Mutating a nanobody against a bacterial tetraphosphatase

The target is bacterial bis(5'-nucleosyl)-tetraphosphatase (symmetrical).

Target sequence: MATYLIGDVHGCYDELIALLHQVEFTPGSDTLWLTGDLVARGPGSLEVLRYVKSLGDCVRLVLGNHDLHLLAVFAGISRNKPKDRLTPLLEAPDADELLNWLRRQPLLQVDEEKKLVMAHAGITPQWDLQTAKDWRARC

Starting nanobody binder, numbered sequentially along the chain: QVQLQESGGGLVQAGGSLRLSCAASGNIENFFLTGWYRQAPGKEREFVAGIVLGHPYYADSVKGRFTISRDNAKNTVYLQMNSLKPEDTAVYYCAAEDLDSYKIYWGQGTQVTVSS

Structure prediction before any mutation:
């Protein structure tokens, strides 16, 4: 039973699925770690979020800069940039469900058994270790 | 049930500085967004600055002049306003959006007046 680590998906749904098929990723048996930046730039941000959410406990993710930008656009405090290709996601009938699920995902993942800590690079400039552990405990 | 209380508003000359504070009755780490909006007479309420999951965001009109920060131990969000202009004159509202719901809580507002 394998653990796979994938970074910077950036809305590239077809490429994600092809990679997981190539490595024979098996939901329920294998674990997928995603280092953030699931959305933006690529054409399939909606499909990526739908897929990753459907994996449930098989996936562990942290939020990246583009995921946070999407959440800021959703909150009405940042401008949607056409180059990010987020409009199909923002206008989807399940957008609220997907984005409220996404905003609950942590900025930090800890696996104490494997002694692993995962955070997206450059994401935690105002966090200390105690704040990071408090976020994890609530998730 | 979350209560937000602004303070630090007042009258200041153009080019001056003010620091606004927003004290929250709950743990501010439970909020998805905490931040500041403002409303000038006859205008719609507009976003000024906010913290989303620990990361600051600014409206274009205030970038480089305003700094948002928070003190988790005091459950307080601050807005440092430098190089103030008459166009910054408004009622400033603290806002917080709960992480678990869509509910947005608002303070009662504090007046900032920048004289030329």
């Amino acid at each position: 039973m394998a653990t796979y680590l994938i970074g910077d998906v950036h809305g590239c749904y077809d490429e994600l699925i092809a990679l997981l098929h190539q490595v024979e990723f098996t939901p329920g048996s294998d674990t997928l770690w995603l280092t953030g930046d699931l959305v933006a730039r690529g054409p399939g941000s909606l499909e990526v979020l739908r897929y990753v959410k459907s994996l449930g406990d098989c996936v562990r993710l942290v939020l990246g800069n583009h995921d946070l930008h999407l959440l800021a656009v959703f909150a009405g405090i940042s401008r949607n940039k056409p180059k990010d290709r987020l409009t199909p996601l923002l206008e989807a009938p399940d957008a609220d469900e997907l984005l409220n699920w996404l905003r609950r995902q942590p900025l930090l993942q800890v696996d104490e058994e494997k002694k692993l800590v995962m955070a997206h690079a450059g994401i935690t400039p105002q966090w200390d270790l105690q704040t990071a552990k408090d976020w994890r405990a609530r998730c | 049930q979350v209560q937000l209380q602004e303070s630090g508003g007042g009258l200041v000359q153009a080019g001056g500085s003010l620091r606004l504070s927003c004290a929250a009755s709950g743990n501010i780490e439970n909020f998805f967004l905490t931040g500041w909006y403002r409303q000038a007479p006859g205008k719609e309420r507009e976003f000024v600055a906010g913290i989303v999951l620990g990361h600051p965001y600014y409206a274009d009109s205030v970038k480089g002049r305003f700094t948002i920060s928070r003190d988790n131990a005091k459950n307080t969000v601050y807005l440092q306003m430098n190089s103030l202009k008459p166009e910054d004159t408004a009622v400033y509202y603290c806002a917080a959006e709960d992480l678990d719901s869509y509910k947005i809580y608002w303070g009662q507002g504090t007046q900032v007046t920048v004289s030329s």

All structures and effects on binding here are computational predictions, not measurements.

Let's talk about p.Glu29Tyr + p.Phe32Gly in the binder's CDR1 loop. The pair is predicted to hurt binding severely, so the starting nanobody remains the working design. Binder Glu29 has no steady partner, but Phe32 rests against target Leu71, Ala75 and Arg103, and the variant cannot be placed reliably on the target. Glycine removes the whole ring and loosens the backbone, a plausible cause, although the mutation at 29 may contribute.

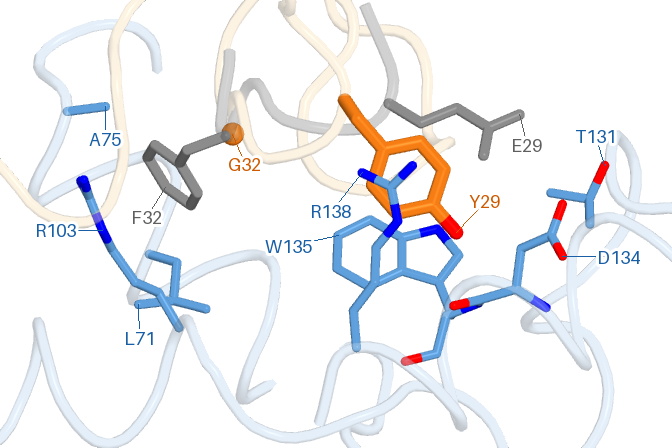
The p.Glu29Tyr + p.Phe32Gly variant overlaid on the earlier pose, with old side chains gray, new ones orange and target residues, including Leu71, Ala75 and Arg103, blue. Only one of the repeated predictions is pictured each time, with dashes for its possible hydrogen bonds; a bond that most other predictions lack is treated as absent in the text.

If p.Pro56Ile + p.Ser101Leu is made, binding is likely to be far poorer, and the pair is dropped. Neither binder Pro56 in CDR2 nor Ser101 in CDR3 touches the target consistently, yet the variant has no dependable binding position. The contacts do not explain this result.

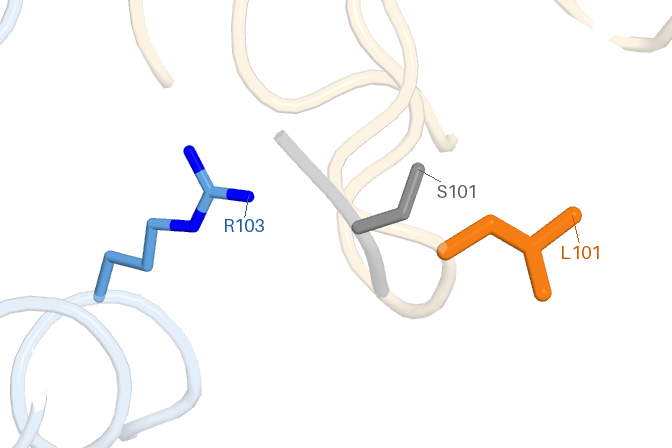
The p.Ser101Leu mutation with target Arg103.

Predicted binding strength for the p.Tyr102Pro variant seems higher than for the working design, and the mutation is carried forward. Binder Tyr102 in CDR3 lies against target Asn100, whereas proline only grazes target Asn100 and Arg103. Since direct contact shrinks, the benefit may come from proline restricting the backbone to a loop shape that suits the target.

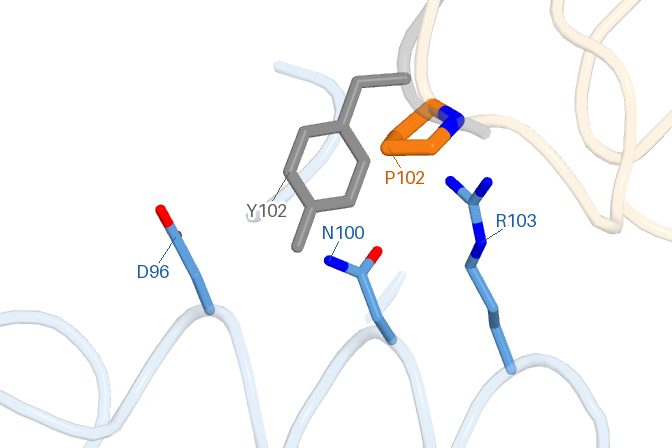
The p.Tyr102Pro mutation with target Asp96, Asn100 and Arg103.

In the binder, p.Phe32Val + p.Asp100Thr is expected to lower affinity sharply, so it is set aside. Valine has less reach than the ring that meets target Leu71, Ala75 and Arg103, and neutral threonine cannot reproduce the salt bridge from binder Asp100 to target Arg104. No convincing complex emerges, and either loss could be responsible.

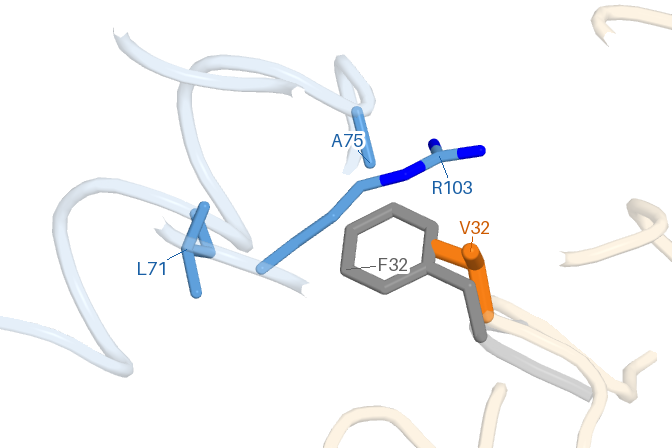
The p.Phe32Val mutation overlaid on the earlier pose, with target Leu71, Ala75 and Arg103.

Against this target, the p.Leu99Gln variant is modelled as a worse binder than the working design, and leucine stays. Binder Leu99 in CDR3 makes a backbone hydrogen bond to target Arg103 and nestles against both Arg103 and Arg104. Glutamine hydrogen-bonds to the backbone of Arg103, and binder Ser101 gains a backbone hydrogen bond to that arginine, but the packing disappears. Arginine has a hydrocarbon stem beneath its charged tip, and covering such stems may be worth more here than an added polar contact.

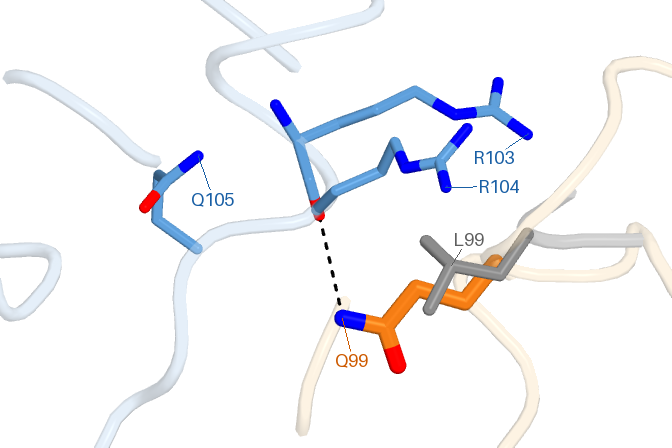
The p.Leu99Gln mutation with target Arg103, Arg104 and Gln105.

Provided p.Phe32Asp + p.Ser101Asp is present, the binder's hold is predicted to loosen greatly, and neither mutation is kept. Binder Phe32 contacts target Arg103 and binder Ser101 brushes it, so acids might look like natural partners, but the variant finds no reliable placement. Position 32 also faces target Leu71 and Ala75, where burying a charge is probably costly, though this round cannot separate the two aspartates.

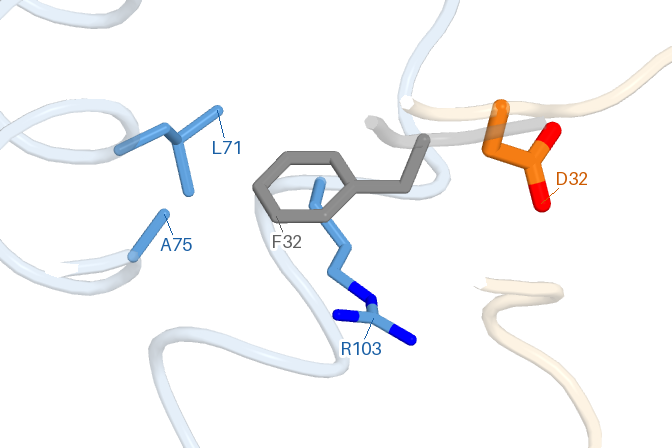
The p.Phe32Asp mutation overlaid on the earlier pose, with target Leu71, Ala75 and Arg103.

Let's talk about p.Tyr57Lys. It hurts computed binding badly, so tyrosine remains. Binder Tyr57 in CDR2 leans on target Ala72 and Ile77, while lysine makes only glancing contact with these and target Ser78. A broad ring likely covers this nonpolar patch better than a flexible, charged chain can.

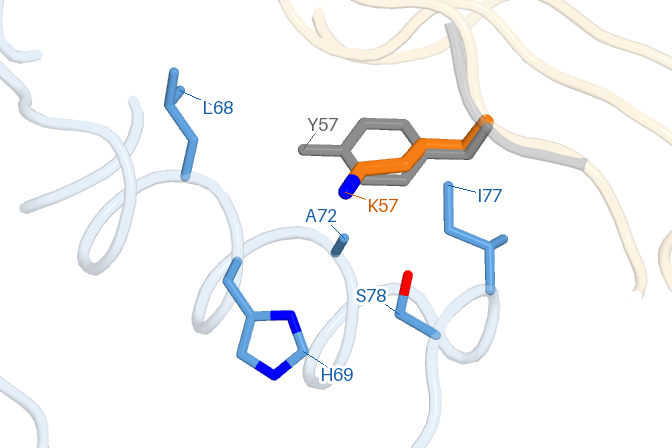
The p.Tyr57Lys mutation with target residues including Ala72, Ile77 and Ser78.

If p.Asp98Arg + p.Asp100Tyr is made, binding is predicted to be better, and both CDR3 mutations join Pro102 in the working design. Binder position 98 keeps its backbone hydrogen bond to target Arg103 despite the charge reversal. At binder position 100, the salt bridge to target Arg104 gives way to tyrosine lying against that arginine. Aromatic rings pair well with arginine and cost less to pull out of water than acids do, which may explain the gain, but the credit belongs to the pair.

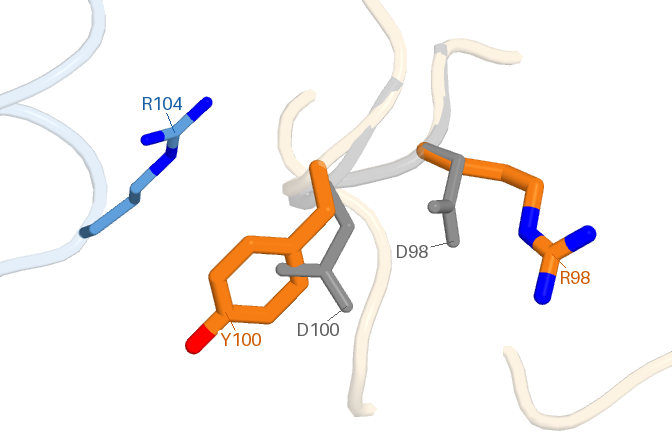
The p.Asp98Arg + p.Asp100Tyr mutations with target Arg104.

Modelled binding strength for the p.Leu99Tyr variant seems far lower than for the working design, which stays as it is. Binder Leu99 fits against target Arg103 and Arg104, and with tyrosine there the complex becomes uncertain. The larger, rigid ring may not fit the space that leucine fills.

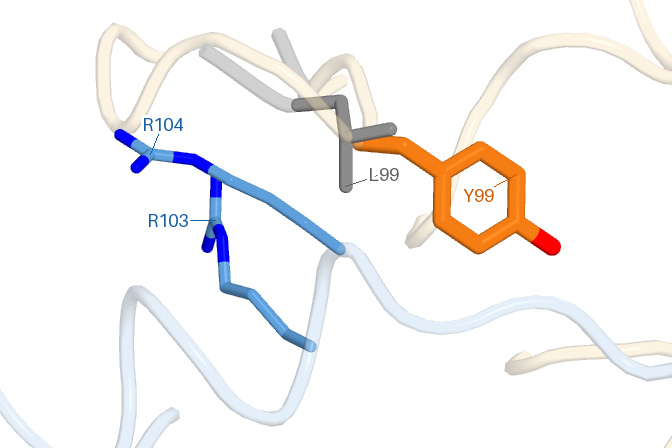
The p.Leu99Tyr mutation with target Arg103 and Arg104.

In the binder's CDR2, p.Val52Asn is expected to lower affinity steeply and is discarded. Binder Val52 makes a hydrophobic contact with target Ile77, whereas the variant has no trustworthy docked position. An amide needs hydrogen-bond partners that an isoleucine side chain cannot supply, suggesting that this position should stay nonpolar.

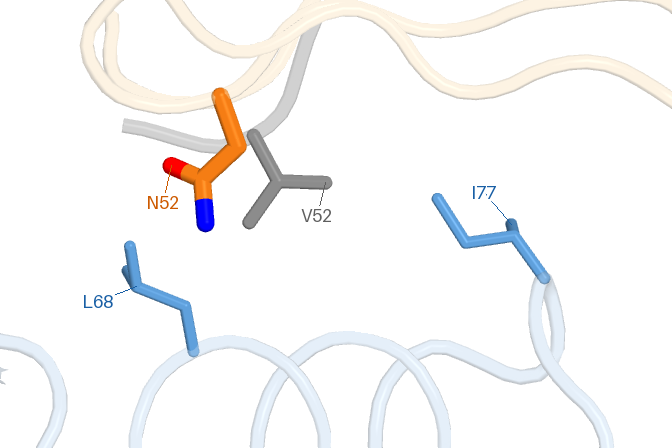
The p.Val52Asn mutation overlaid on the earlier pose, with target Leu68 and Ile77.

Against this target, the p.Pro102His variant is predicted to be a much worse binder than the working design, so proline is retained. Binder Pro102 only skims target Asn100 and Arg103, while histidine both presses against Asn100 and hydrogen-bonds to it. These richer contacts do not explain the loss. Proline has now outperformed both tyrosine and histidine, which fits the idea that loop shape matters most here.

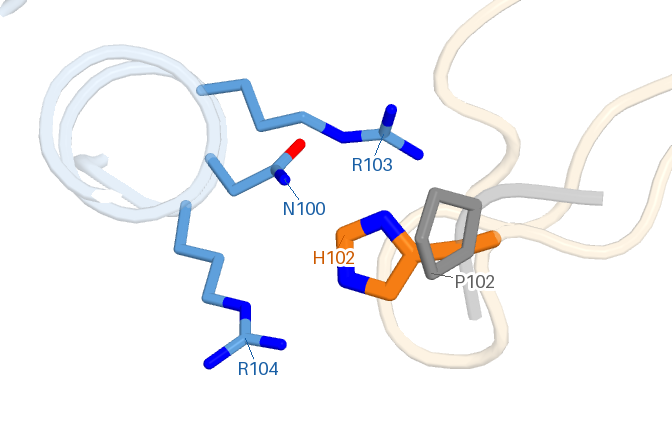
The p.Pro102His mutation with target Asn100, Arg103 and Arg104.

Provided p.Phe32Leu + p.Leu99Phe is present, the binder's hold is expected to loosen drastically, and the working design is unchanged. The swap removes a ring facing target Leu71, Ala75 and Arg103 and adds one where leucine meets target Arg103 and Arg104, leaving no credible bound arrangement. Both positions remain hydrophobic, so shape apparently matters at one or both.

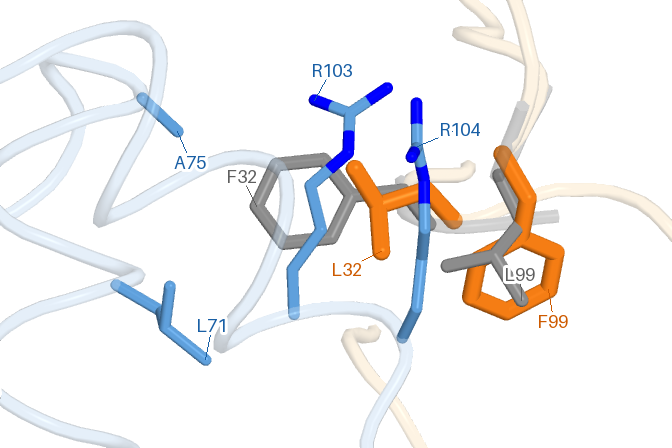
The p.Phe32Leu + p.Leu99Phe variant overlaid on the earlier pose, with target Leu71, Ala75, Arg103 and Arg104.

Let's talk about p.Leu53Val + p.Tyr57Thr. This CDR2 pair hurts predicted binding heavily and is left behind. Valine keeps the contact of binder Leu53 with target Leu68 and adds target Leu107, while binder Val52 picks up target Leu71. Threonine, however, holds on to target Ile77 but loses Ala72. Together with the lysine result, this points toward the missing ring at binder position 57, without clearing the mutation at 53.

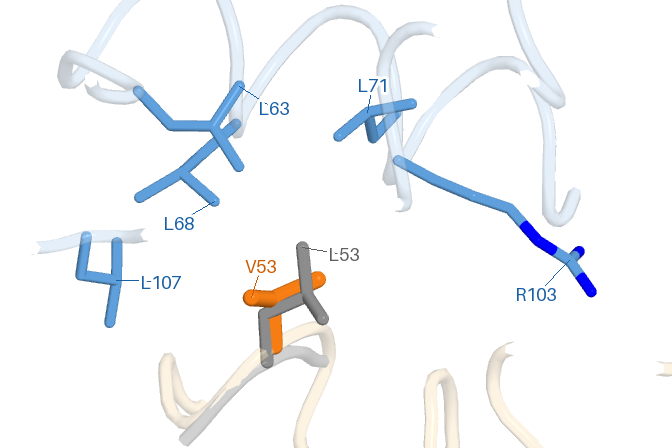
The p.Leu53Val mutation with target residues including Leu68, Leu71 and Leu107.

If p.Phe32Trp + p.Ser101Gln is made, binding is expected to be poorer, so neither mutation is adopted. Like phenylalanine, tryptophan meets target Leu71, Ala75 and Arg103, and like serine, glutamine hardly reaches Arg103. Binder Val52 even gains contact with target Ala72. The contacts offer no clear cause, although tryptophan's bulk could strain the fit.

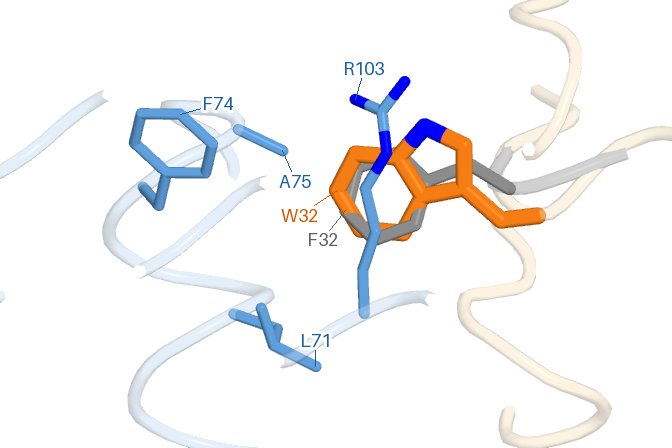
The p.Phe32Trp mutation with target Leu71, Phe74, Ala75 and Arg103.

Computed binding strength for the p.Phe32Tyr + p.Val52Leu variant seems higher than for the working design, and both mutations are kept. Binder Tyr32 stays against target Arg103 but gives up Leu71 and Ala75. Binder Leu52 spans target Leu71, Ala72 and Ile77, where valine reaches only Ile77, and binder framework residue Asp60 gains a salt bridge to target Arg79. The longer leucine may take over part of the hydrophobic patch while tyrosine attends to the arginine, but neither mutation is tested alone.

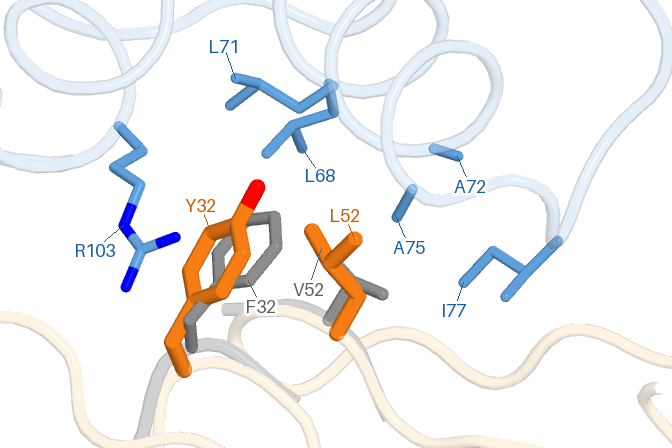
The p.Phe32Tyr + p.Val52Leu mutations with target residues including Leu71, Ala72, Ile77 and Arg103.

The best design overall carries p.Phe32Tyr + p.Val52Leu + p.Asp98Arg + p.Asp100Tyr + p.Tyr102Pro. It is predicted to bind far better than the starting nanobody, and its interface is modelled with confidence.

Final sequence: QVQLQESGGGLVQAGGSLRLSCAASGNIENFYLTGWYRQAPGKEREFVAGILLGHPYYADSVKGRFTISRDNAKNTVYLQMNSLKPEDTAVYYCAAERLYSPKIYWGQGTQVTVSS

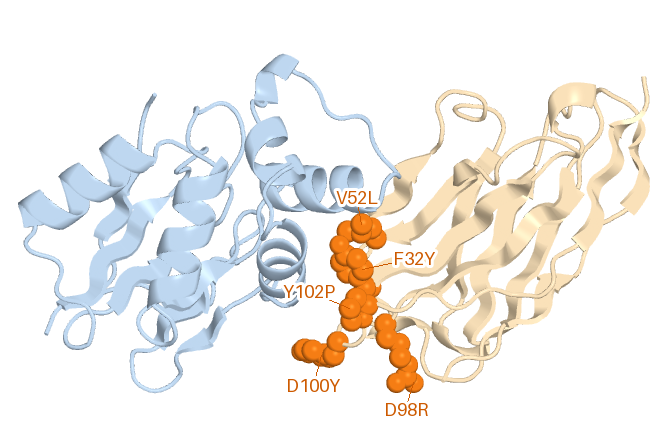
The whole final complex, with the target pale blue, the binder pale orange and side chains that differ from the start as orange spheres.

The predictions favor a binder that covers two regions of this target. One is the nonpolar surface formed by target helix residues Leu68, Leu71 and Ala72 and loop residue Ile77. It is best served by leucine at binder position 52 and a tyrosine ring at 57, supported by binder Phe47 on target Ile77 and binder Leu53 and His55 on target Leu68. Binder Asp60 adds a charge pair with target Arg79.

The other is the helical stretch bearing target Arg103 and Arg104. Here the predictions favor a medium-sized aromatic ring at binder position 32, leucine at 99, and tyrosine at 100 together with arginine at 98. Binder Glu97 supplies a salt bridge to target Arg103, and binder residues 98 to 100 make backbone hydrogen bonds to the two arginines. Proline is preferred at binder position 102, where it finally rests against target Asn100 and may set the loop's shape.

The predictions disfavor losing the ring at binder position 57, an amide at 52, polar or aromatic replacements at 99, and histidine at 102. Removing the ring at 32 also looks risky, though that evidence comes entirely from paired mutations. Even beside the target's arginines, well-fitted packing appears to do more for predicted binding than extra acids or hydrogen bonds.